# Designing a minibinder against ribosomal protein uL23

The target is large ribosomal subunit protein uL23 from Candidatus Uhrbacteria.

Target sequence: MAPRAREDKTFLKGALLHPVITEKSSILQAQNQYVFAVDHKANKLVIARAVENVYGIKPVAVRVSWVQGKIRVRGRRHGKTPNWKKAIVTLPQGKTITVAEGV

Starting binder sequence: SDDFLEEVFAGDPEARRFLRLDRVMLPRIRALRRKYRAMLARAGDDPAARRRIIRAYLRDVNRAKQMFLRFARQNPSLTRRLVEAYMAAQ

Modelled complex:
């Protein structure tokens, strides 16, 4: 399957919004685990299907957690970034994907 | 904090080297993203040019990760310990 050119502005395959690329997520890649932001309505099965559809590899495991938005303070104003759903996807040994933020 | 892993593994020079490789890798990947976003902007709506640019971007990101990933593959026990400590700190 060919990657889509508009990955950073679409709900790619419905459930899989975008990869999460941080120092923390890079260490997980060393154990063949990949982090994605996912649709809040998506469950493990839908996310696994979405990963297989986009990357052609069926995951061996999907872990999902809810990430609380960060509280930001600017002067006396308090704001909070939106909550979001995180999926940690484990691929079979010997199978890898290249994940990158959309361009 | 990210310093947590450096403190836990302070007596392990290979673990410190791994963590430093990770910190170097991310700025390189960010620079690649900026470069290729500029190339896409110049390419406009030409679908073939855009596909080529996106493929090159993904290839370059993968290349930038290779030193880090090669080190991890050569040090699997260390990699497991680092991942476990990192996950436990979350």
């Amino acid at each position: 399957m060919a990657p889509r050119a508009r990955e950073d502005k679409t709900f790619l395959k419905g459930a899989l919004l975008h990869p999460v690329i941080t120092e923390k997520s890079s260490i997980l890649q060393a154990q063949n685990q990949y982090v994605f932001a996912v649709d809040h309505k998506a469950n493990k099965l839908v996310i696994a299907r979405a990963v297989e559809n986009v990357y052609g590899i069926k995951p061996v495991a999907v872990r999902v957690s809810w990430v609380q938005g960060k509280i930001r303070v600017r002067g006396r104003r308090h704001g909070k970034t939106p909550n979001w759903k995180k999926a940690i996807v484990t691929l079979p040994q010997g199978k890898t994907i290249t994940v990158a933020e959309g361009v | 904090s990210d310093d947590f892993l450096e403190e836990v593994f302070a007596g392990d020079p290979e673990a410190r080297r791994f963590l430093r490789l990770d910190r170097v890798m991310l700025p390189r990947i960010r620079a690649l993203r900026r470069k290729y976003r500029a190339m896409l902007a110049r390419a406009g709506d030409d679908p073939a040019a855009r596909r080529r640019i996106i493929r090159a971007y993904l290839r370059d990101v993968n290349r930038a990760k290779q030193m880090f990933l090669r080190f991890a593959r050569q040090n699997p026990s260390l990699t497991r310990r680092l991942v476990e400590a990192y996950m436990a700190a979350q």

All structures and binding changes here are computational predictions, unconfirmed by measurement.

## Along the target helix

Q: Binder Asp2, near the like-charged target Glu23, and binder Tyr86, against target Lys24, both become Leu. Does predicted affinity rise or fall?

A: It rises greatly. Leu2 contacts target Glu23 and Ile27, while Leu86 reaches target Lys24, Ile27 and Leu28. Less repulsion and better nonpolar coverage may both contribute. This design becomes the current lead, the basis for further substitutions until another outranks it.

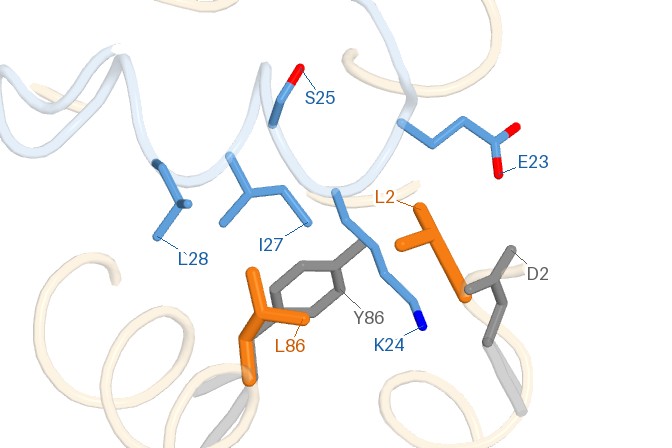
Tyr86 to Leu and Asp2 to Leu, with old side chains gray, new ones orange, and target Glu23, Lys24, Ile27 and Leu28 blue. In every panel, a dashed line is a polar contact in that particular model; a bond that most other predictions lack is treated as absent in the text.

Q: Next come Leu58 to Gln, Val83 to Tyr and Leu86 to Tyr. Leu58 grazes target Thr98 and Ala100, Val83 meets target Ile27 and Gln31, and Leu86 covers target Lys24, Ile27 and Leu28. Is this a weaker predicted binder?

A: Yes, much weaker. No reliable bound arrangement emerges, so crowding by the tyrosines is only a possibility.

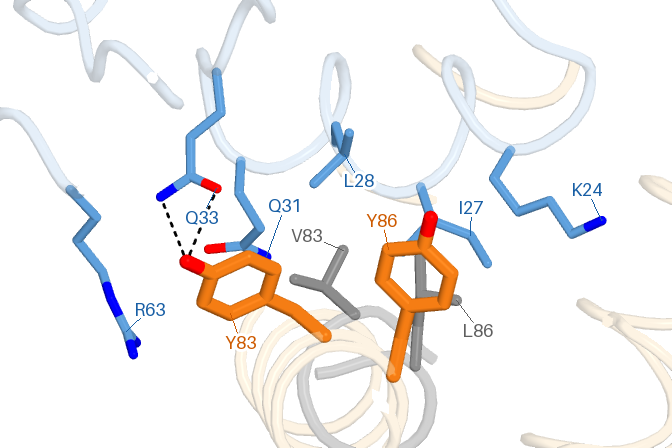
Val83 to Tyr and Leu86 to Tyr beside target Lys24, Ile27, Leu28 and Gln31.

Q: Binder Asp22 touches target Glu23, and binder Val83 sits against target Ile27 and Gln31. Do Asp22 to Glu and Val83 to Phe hurt predicted binding?

A: Yes, it suffers badly. Glu22 meets target Ser26, and Phe83 meets target Ile27 and Leu28, which lose contact with binder Leu2 and Leu86, respectively. The ring may displace its neighbors.

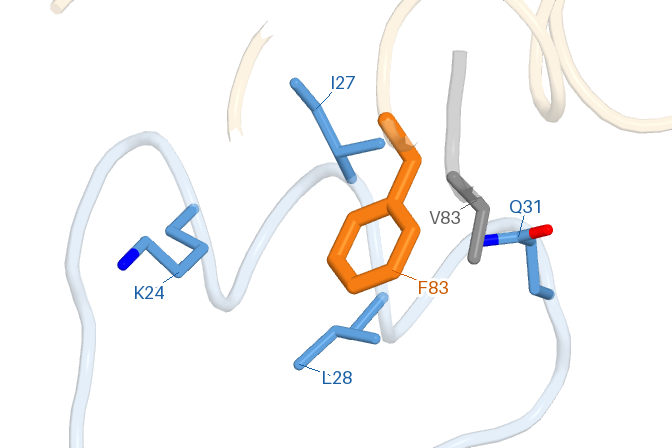
Val83 to Phe among target Lys24, Ile27, Leu28 and Gln31.

## The binder's loops and flanking helices

Q: Consider Met25 to Lys, Ile54 to Arg and Lys65 to Gln. Met25 skims target Ser26, Ile54 skims target Val103, and Lys65 hydrogen-bonds to target Gln29 and the Val99 backbone. Does the modelled binder hold on more tightly?

A: Seemingly yes, and all three enter the current lead. Lys25 hydrogen-bonds to target Ser26, while Arg54 only brushes target Val103 and Gln65 brushes target Gln29 and Thr98. The new bond may help, as may added packing elsewhere, including binder Val61 on target Thr98. No single substitution can take the credit.

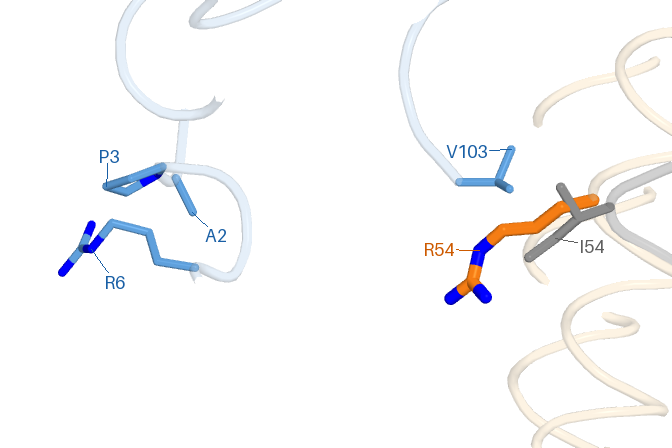
Ile54 to Arg near target Ala2, Pro3, Arg6 and Val103.

Q: Binder Gln66 has no stable partner, while binder Thr79 rests on target Ala30 and Gln31. With Gln66 to Glu and Thr79 to Ser, does the design gain or lose predicted affinity?

A: It loses affinity in the prediction. Glu66 remains unpaired, and Ser79 hardly reaches either target residue. Threonine's methyl group may supply useful packing.

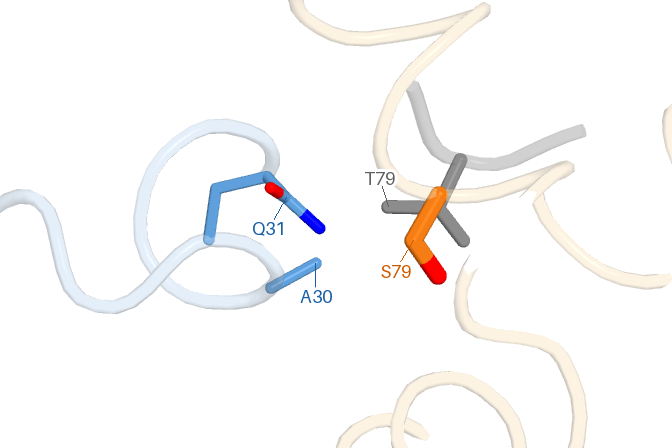
Thr79 to Ser facing target Ala30 and Gln31.

Q: Binder Arg23 forms a salt bridge with target Glu23, and binder Leu86 covers target Lys24, Ile27 and Leu28. Might Arg23 to Met with Leu86 to Gly make a weaker predicted binder?

A: Yes, a far weaker one. Met23 finds no lasting contact, and Gly86 merely grazes target Lys24. Both losses could matter, and glycine may also loosen its helix.

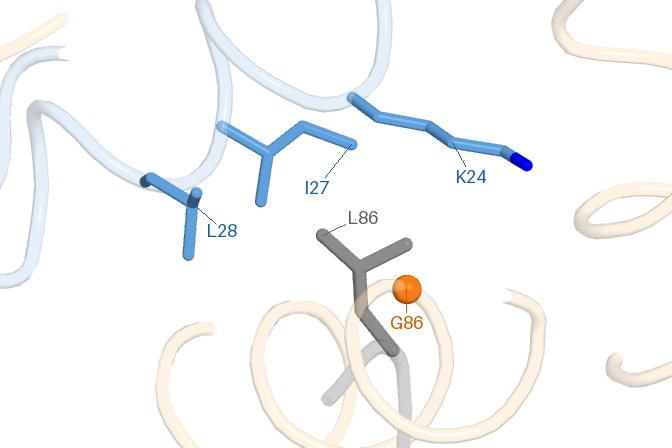
Leu86 to Gly opposite target Lys24, Ile27 and Leu28.

Q: Arg23 to Tyr replaces that same partner of target Glu23, and Arg37 to Asn replaces a residue lying against target Val103. Does the pair hurt predicted binding?

A: No, it helps, and both join the current lead. Tyr23 lies against target Ser26 and Gln29, hydrogen-bonding to the latter, while Asn37 still contacts target Val103. Binder Lys25 trades its bond to target Ser26 for a salt bridge with target Glu23, and binder Val24 reaches target Ile27. The loop plausibly benefits from adding an aromatic contact while keeping a charge pair.

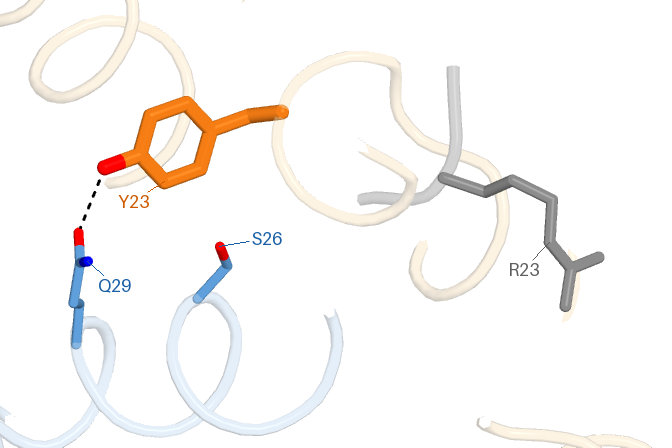
Arg23 to Tyr by target Ser26 and Gln29, with the earlier binder overlaid on the new pose.

Q: Binder Leu2 contacts target Glu23, Lys24 and Ile27, and binder Met87 contacts target Leu28. Do Leu2 to Asp and Met87 to Arg tighten the modelled grip?

A: Seemingly not; it loosens sharply. Neither new residue keeps a stable contact. Charged groups probably suit this largely nonpolar patch poorly, and target Glu23 may repel Asp2.

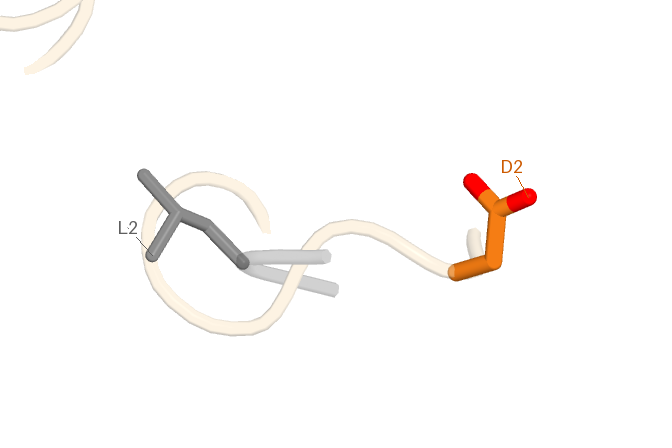
Leu2 to Asp, with the earlier binder overlaid on the new pose.

## Across the target's helix and C-terminal tail

Q: Binder Leu5 brushes target Ile27, while binder Tyr57 packs against target Ala100 and Val103 and hydrogen-bonds to the target's Glu101 backbone. Do Leu5 to Phe and Tyr57 to Leu raise or lower predicted affinity?

A: They lower it greatly, and the binder shifts position. Leu57 loses touch, Phe5 only skims target Lys24 and Ile27, and binder Leu2 loses its packing. Leucine lacks tyrosine's reach and hydroxyl, a likely cost, though Phe5 could also drive the shift.

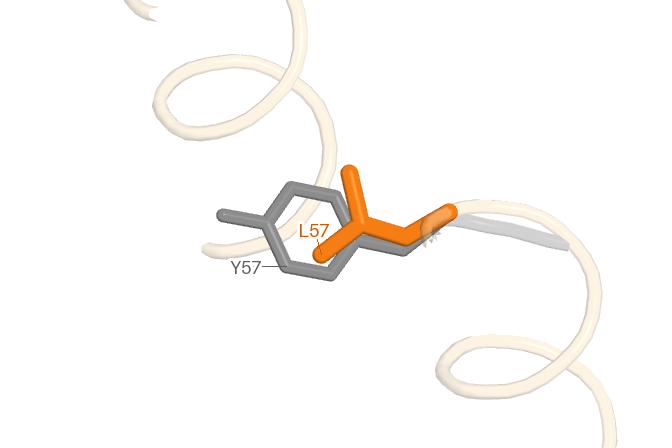
Tyr57 to Leu, with the earlier binder superimposed on the new pose.

Q: Take Lys25 to Met, Leu58 to Glu and Leu86 to Tyr. Lys25 pairs with target Glu23, Leu58 grazes target Thr98 and Ala100, and Leu86 covers target Lys24, Ile27 and Leu28. Is weaker binding predicted?

A: Yes, much weaker. Met25 just brushes target Ser26, Glu58 brushes target Thr98, and Tyr86 retains only target Lys24. The lost salt bridge and reduced nonpolar coverage are both plausible causes.

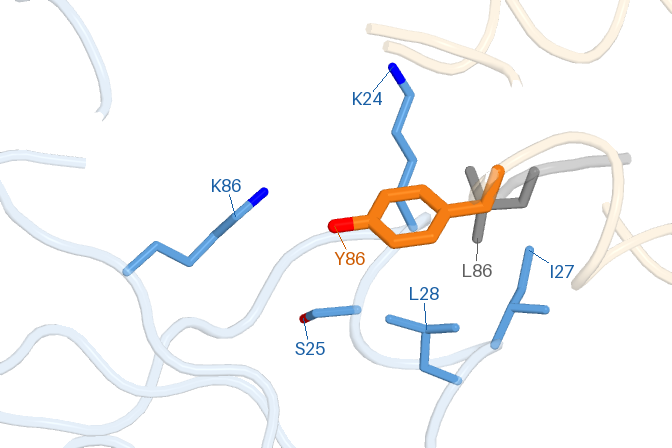
Leu86 to Tyr near target Lys24, Ile27 and Leu28.

Q: Binder Asn37 touches target Val103, and binder Asn62 packs against and hydrogen-bonds to target Thr98. Would Asn37 to Phe with Asn62 to His hurt predicted binding?

A: No, the pair is essentially neutral, and the current lead stays. Both replacements preserve their predecessors' contacts, suggesting that these sites have room for rings but little to gain from them.

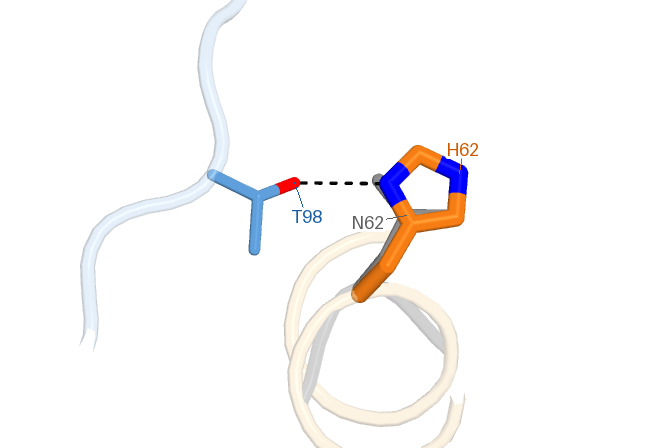
Asn62 to His beside target Thr98.

Q: Now come Phe18 to Leu, Phe68 to Met and Ala72 to Val. Phe18 rests on target Ile27, Phe68 on target Ser26 and Ala30, and Ala72 grazes that alanine. Is the predicted hold tighter?

A: Seemingly not; it is far looser. The binder cannot be placed dependably, so contacts offer no explanation. Losing two aromatic rings might disturb both the interface and the fold.

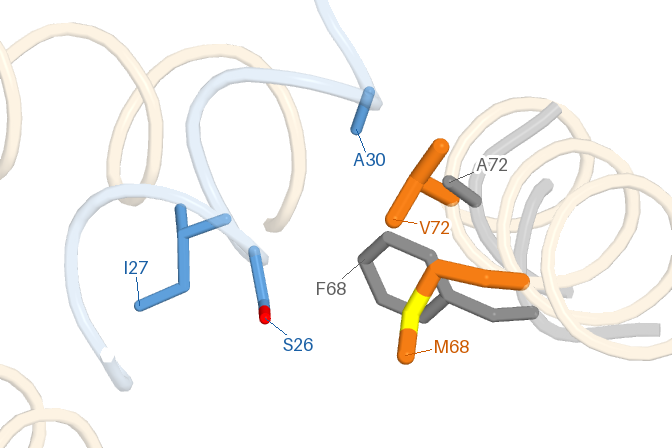
Phe68 to Met and Ala72 to Val, overlaid on the earlier pose near target Ser26, Ile27 and Ala30.

Q: Binder Leu2 contacts target Glu23, Lys24 and Ile27. Binder Arg33 forms a salt bridge with target Glu101 and hydrogen-bonds to the target's Gly102 backbone. Is predicted affinity gained or lost with Leu2 to Trp and Arg33 to Gln?

A: Much is lost, and no trustworthy pose results. Tryptophan may be too bulky, and neutral glutamine cannot form the salt bridge, but their effects cannot be separated.

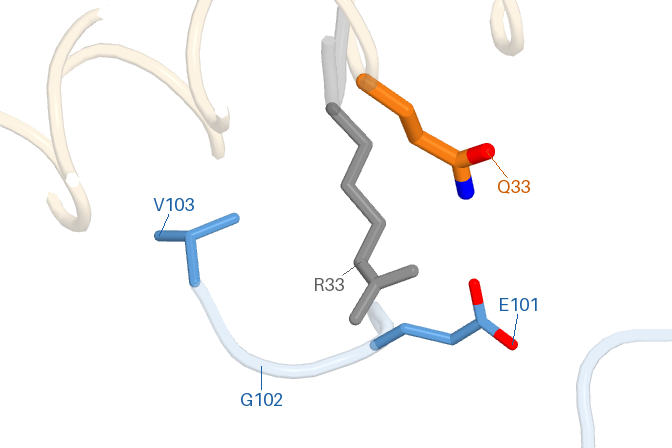
Arg33 to Gln, overlaid on the earlier pose beside target Glu101, Gly102 and Val103.

Q: Binder Leu58 lightly touches target Thr98 and Ala100, while binder Met67 has no regular target partner. Might Leu58 to Glu and Met67 to Pro weaken predicted binding?

A: Yes, severely. Glu58 skims target Thr98, Pro67 remains out of contact, and binder Tyr23 loses target Ser26 and Gln29. Local contacts explain little; proline may distort the long helix carrying binder Tyr57 and Phe68.

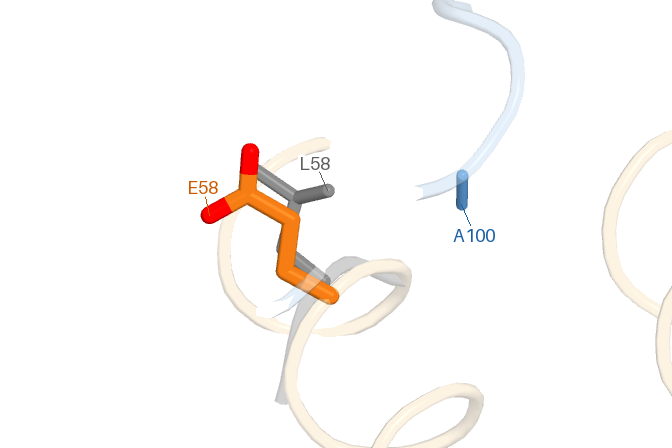
Leu58 to Glu near target Ala100.

Q: Binder Tyr23 engages target Ser26 and Gln29, and binder Arg33 engages target Glu101 and Gly102. Do Tyr23 to Asp and Arg33 to Glu harm predicted binding?

A: Yes, it suffers heavily, leaving the bound arrangement uncertain. Beyond the loss of a ring and a positive charge, the new carboxylates may be repelled by target Glu23 and Glu101.

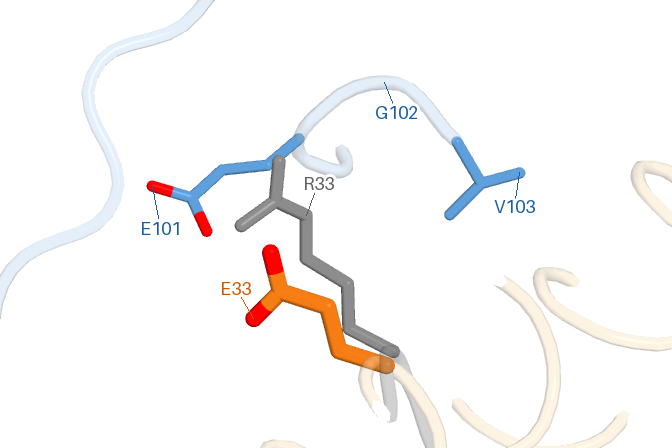
Arg33 to Glu, superimposed on the earlier pose by target Glu101, Gly102 and Val103.

Q: Binder Asn37 rests against target Val103, and binder Gln66 now hydrogen-bonds to target Thr96. With Asn37 to Lys and Gln66 to His, does the modelled binder grip more tightly?

A: Seemingly not; its grip loosens. Lys37 keeps target Val103, but His66 has no stable partner, and binder Tyr23 loses target Ser26 and Gln29. These losses look likelier causes than packing at position 37.

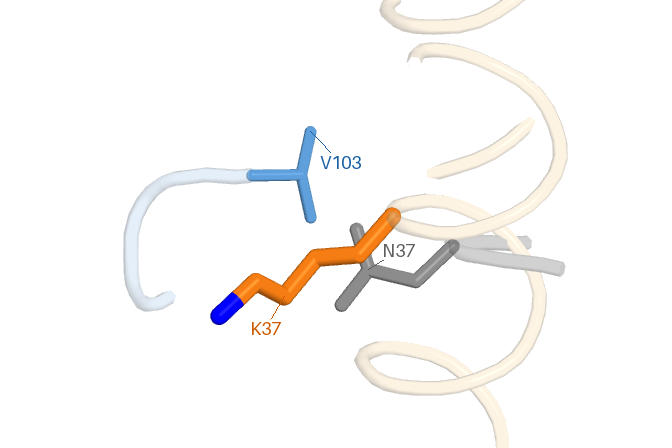
Asn37 to Lys next to target Val103.

Q: Binder Arg33 holds target Glu101 and Gly102, and binder Phe68 lies on target Ser26 and Ala30. Does predicted affinity rise or fall with Arg33 to Ser and Phe68 to Tyr?

A: It falls steeply. Tyr68 keeps the packing and adds a hydrogen bond to the target's Ser26 backbone, while Ser33 hydrogen-bonds to target Glu101. These bonds apparently cannot offset the missing salt bridge and lost packing elsewhere, including binder Phe18 on target Ile27.

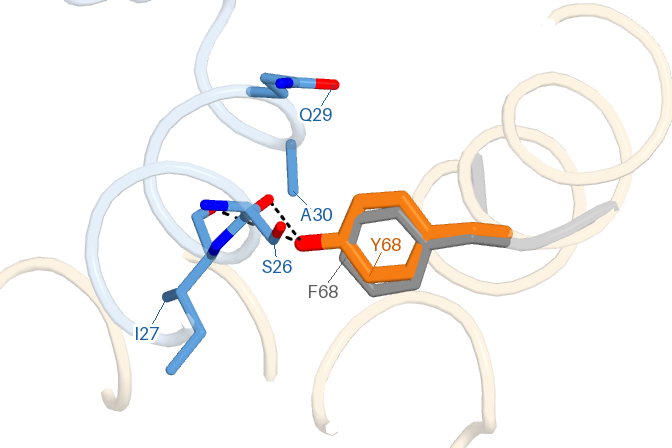
Phe68 to Tyr among target Ser26, Ile27, Gln29 and Ala30.

## Around target Thr22 and Glu23

Q: Binder Leu26 sits against target Thr22 and Glu23, and binder Leu69 against target Thr96. Do Leu26 to Ala and Leu69 to Val hurt predicted binding?

A: Yes, greatly, and the pose moves. Ala26 makes no lasting contact, and Val69 only grazes target Gln29. The shorter side chains probably fail to seat the binder as before.

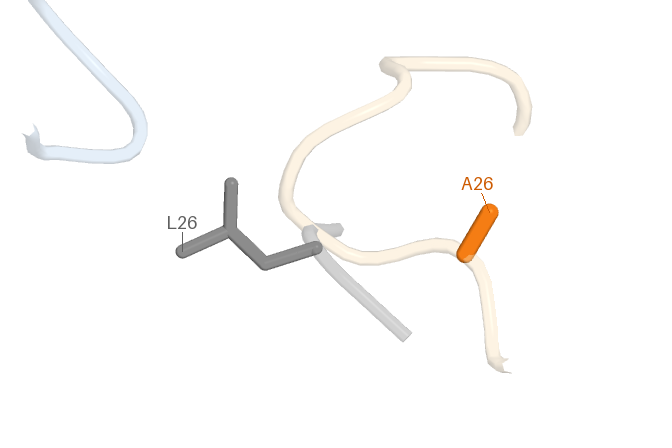
Leu26 to Ala, with the earlier binder overlaid on the new pose.

Q: Leu26 to Gln alters the same contact with target Thr22 and Glu23, while Leu86 to Ala alters the one with target Lys24, Ile27 and Leu28. Is a tighter hold predicted?

A: Seemingly not; it loosens greatly as the binder shifts. Gln26 hardly reaches target Glu23, Ala86 disengages, and binder Tyr23 loses its partners. Both sites appear to suit leucine's size and nonpolar surface, though neither is tested alone.

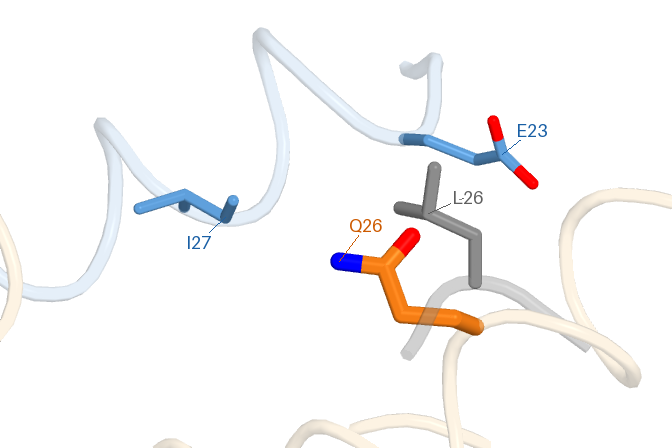
Leu26 to Gln near target Glu23 and Ile27, with the earlier binder overlaid on the new pose.

## The whole interface

The best design carries Asp2 to Leu, Arg23 to Tyr, Met25 to Lys, Arg37 to Asn, Ile54 to Arg, Lys65 to Gln and Tyr86 to Leu. It is predicted to bind far better than the start, with a confidently modelled interface.

Final binder sequence: SLDFLEEVFAGDPEARRFLRLDYVKLPRIRALRRKYNAMLARAGDDPAARRRIRRAYLRDVNRAQQMFLRFARQNPSLTRRLVEALMAAQ

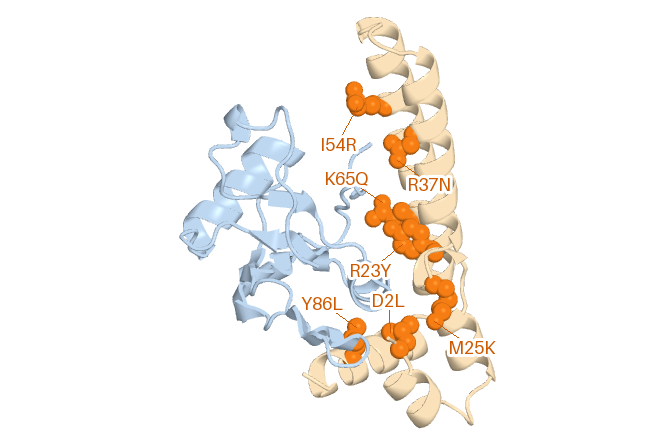
The final complex, with the target pale blue, the binder pale orange and side chains differing from the start as orange spheres.

Because substitutions always come in groups, preferences at single positions are inferences. Around target Ile27 and Leu28, the predictions favor fitted nonpolar side chains: binder Leu2, Phe18, Val83, Leu86 and Met87. Binder Phe68 and Thr79 extend this surface to target Ala30. In the binder's loop, they favor aromatic Tyr23 against target Ser26 and Gln29, positive Lys25 opposite target Glu23, and Leu26 against target Thr22.

At the target's tail, the predictions favor binder Arg33 for its salt bridge with target Glu101, and binder Tyr57 for its packing and backbone hydrogen bond. Binder positions 37 and 62 appear more tolerant.

The predictions disfavor designs with aromatic residues at binder positions 2, 83 or 86, very small ones at 26 or 86, acidic ones at 2, 23, 33 or 58, proline at 67, or any tested replacement of Arg33.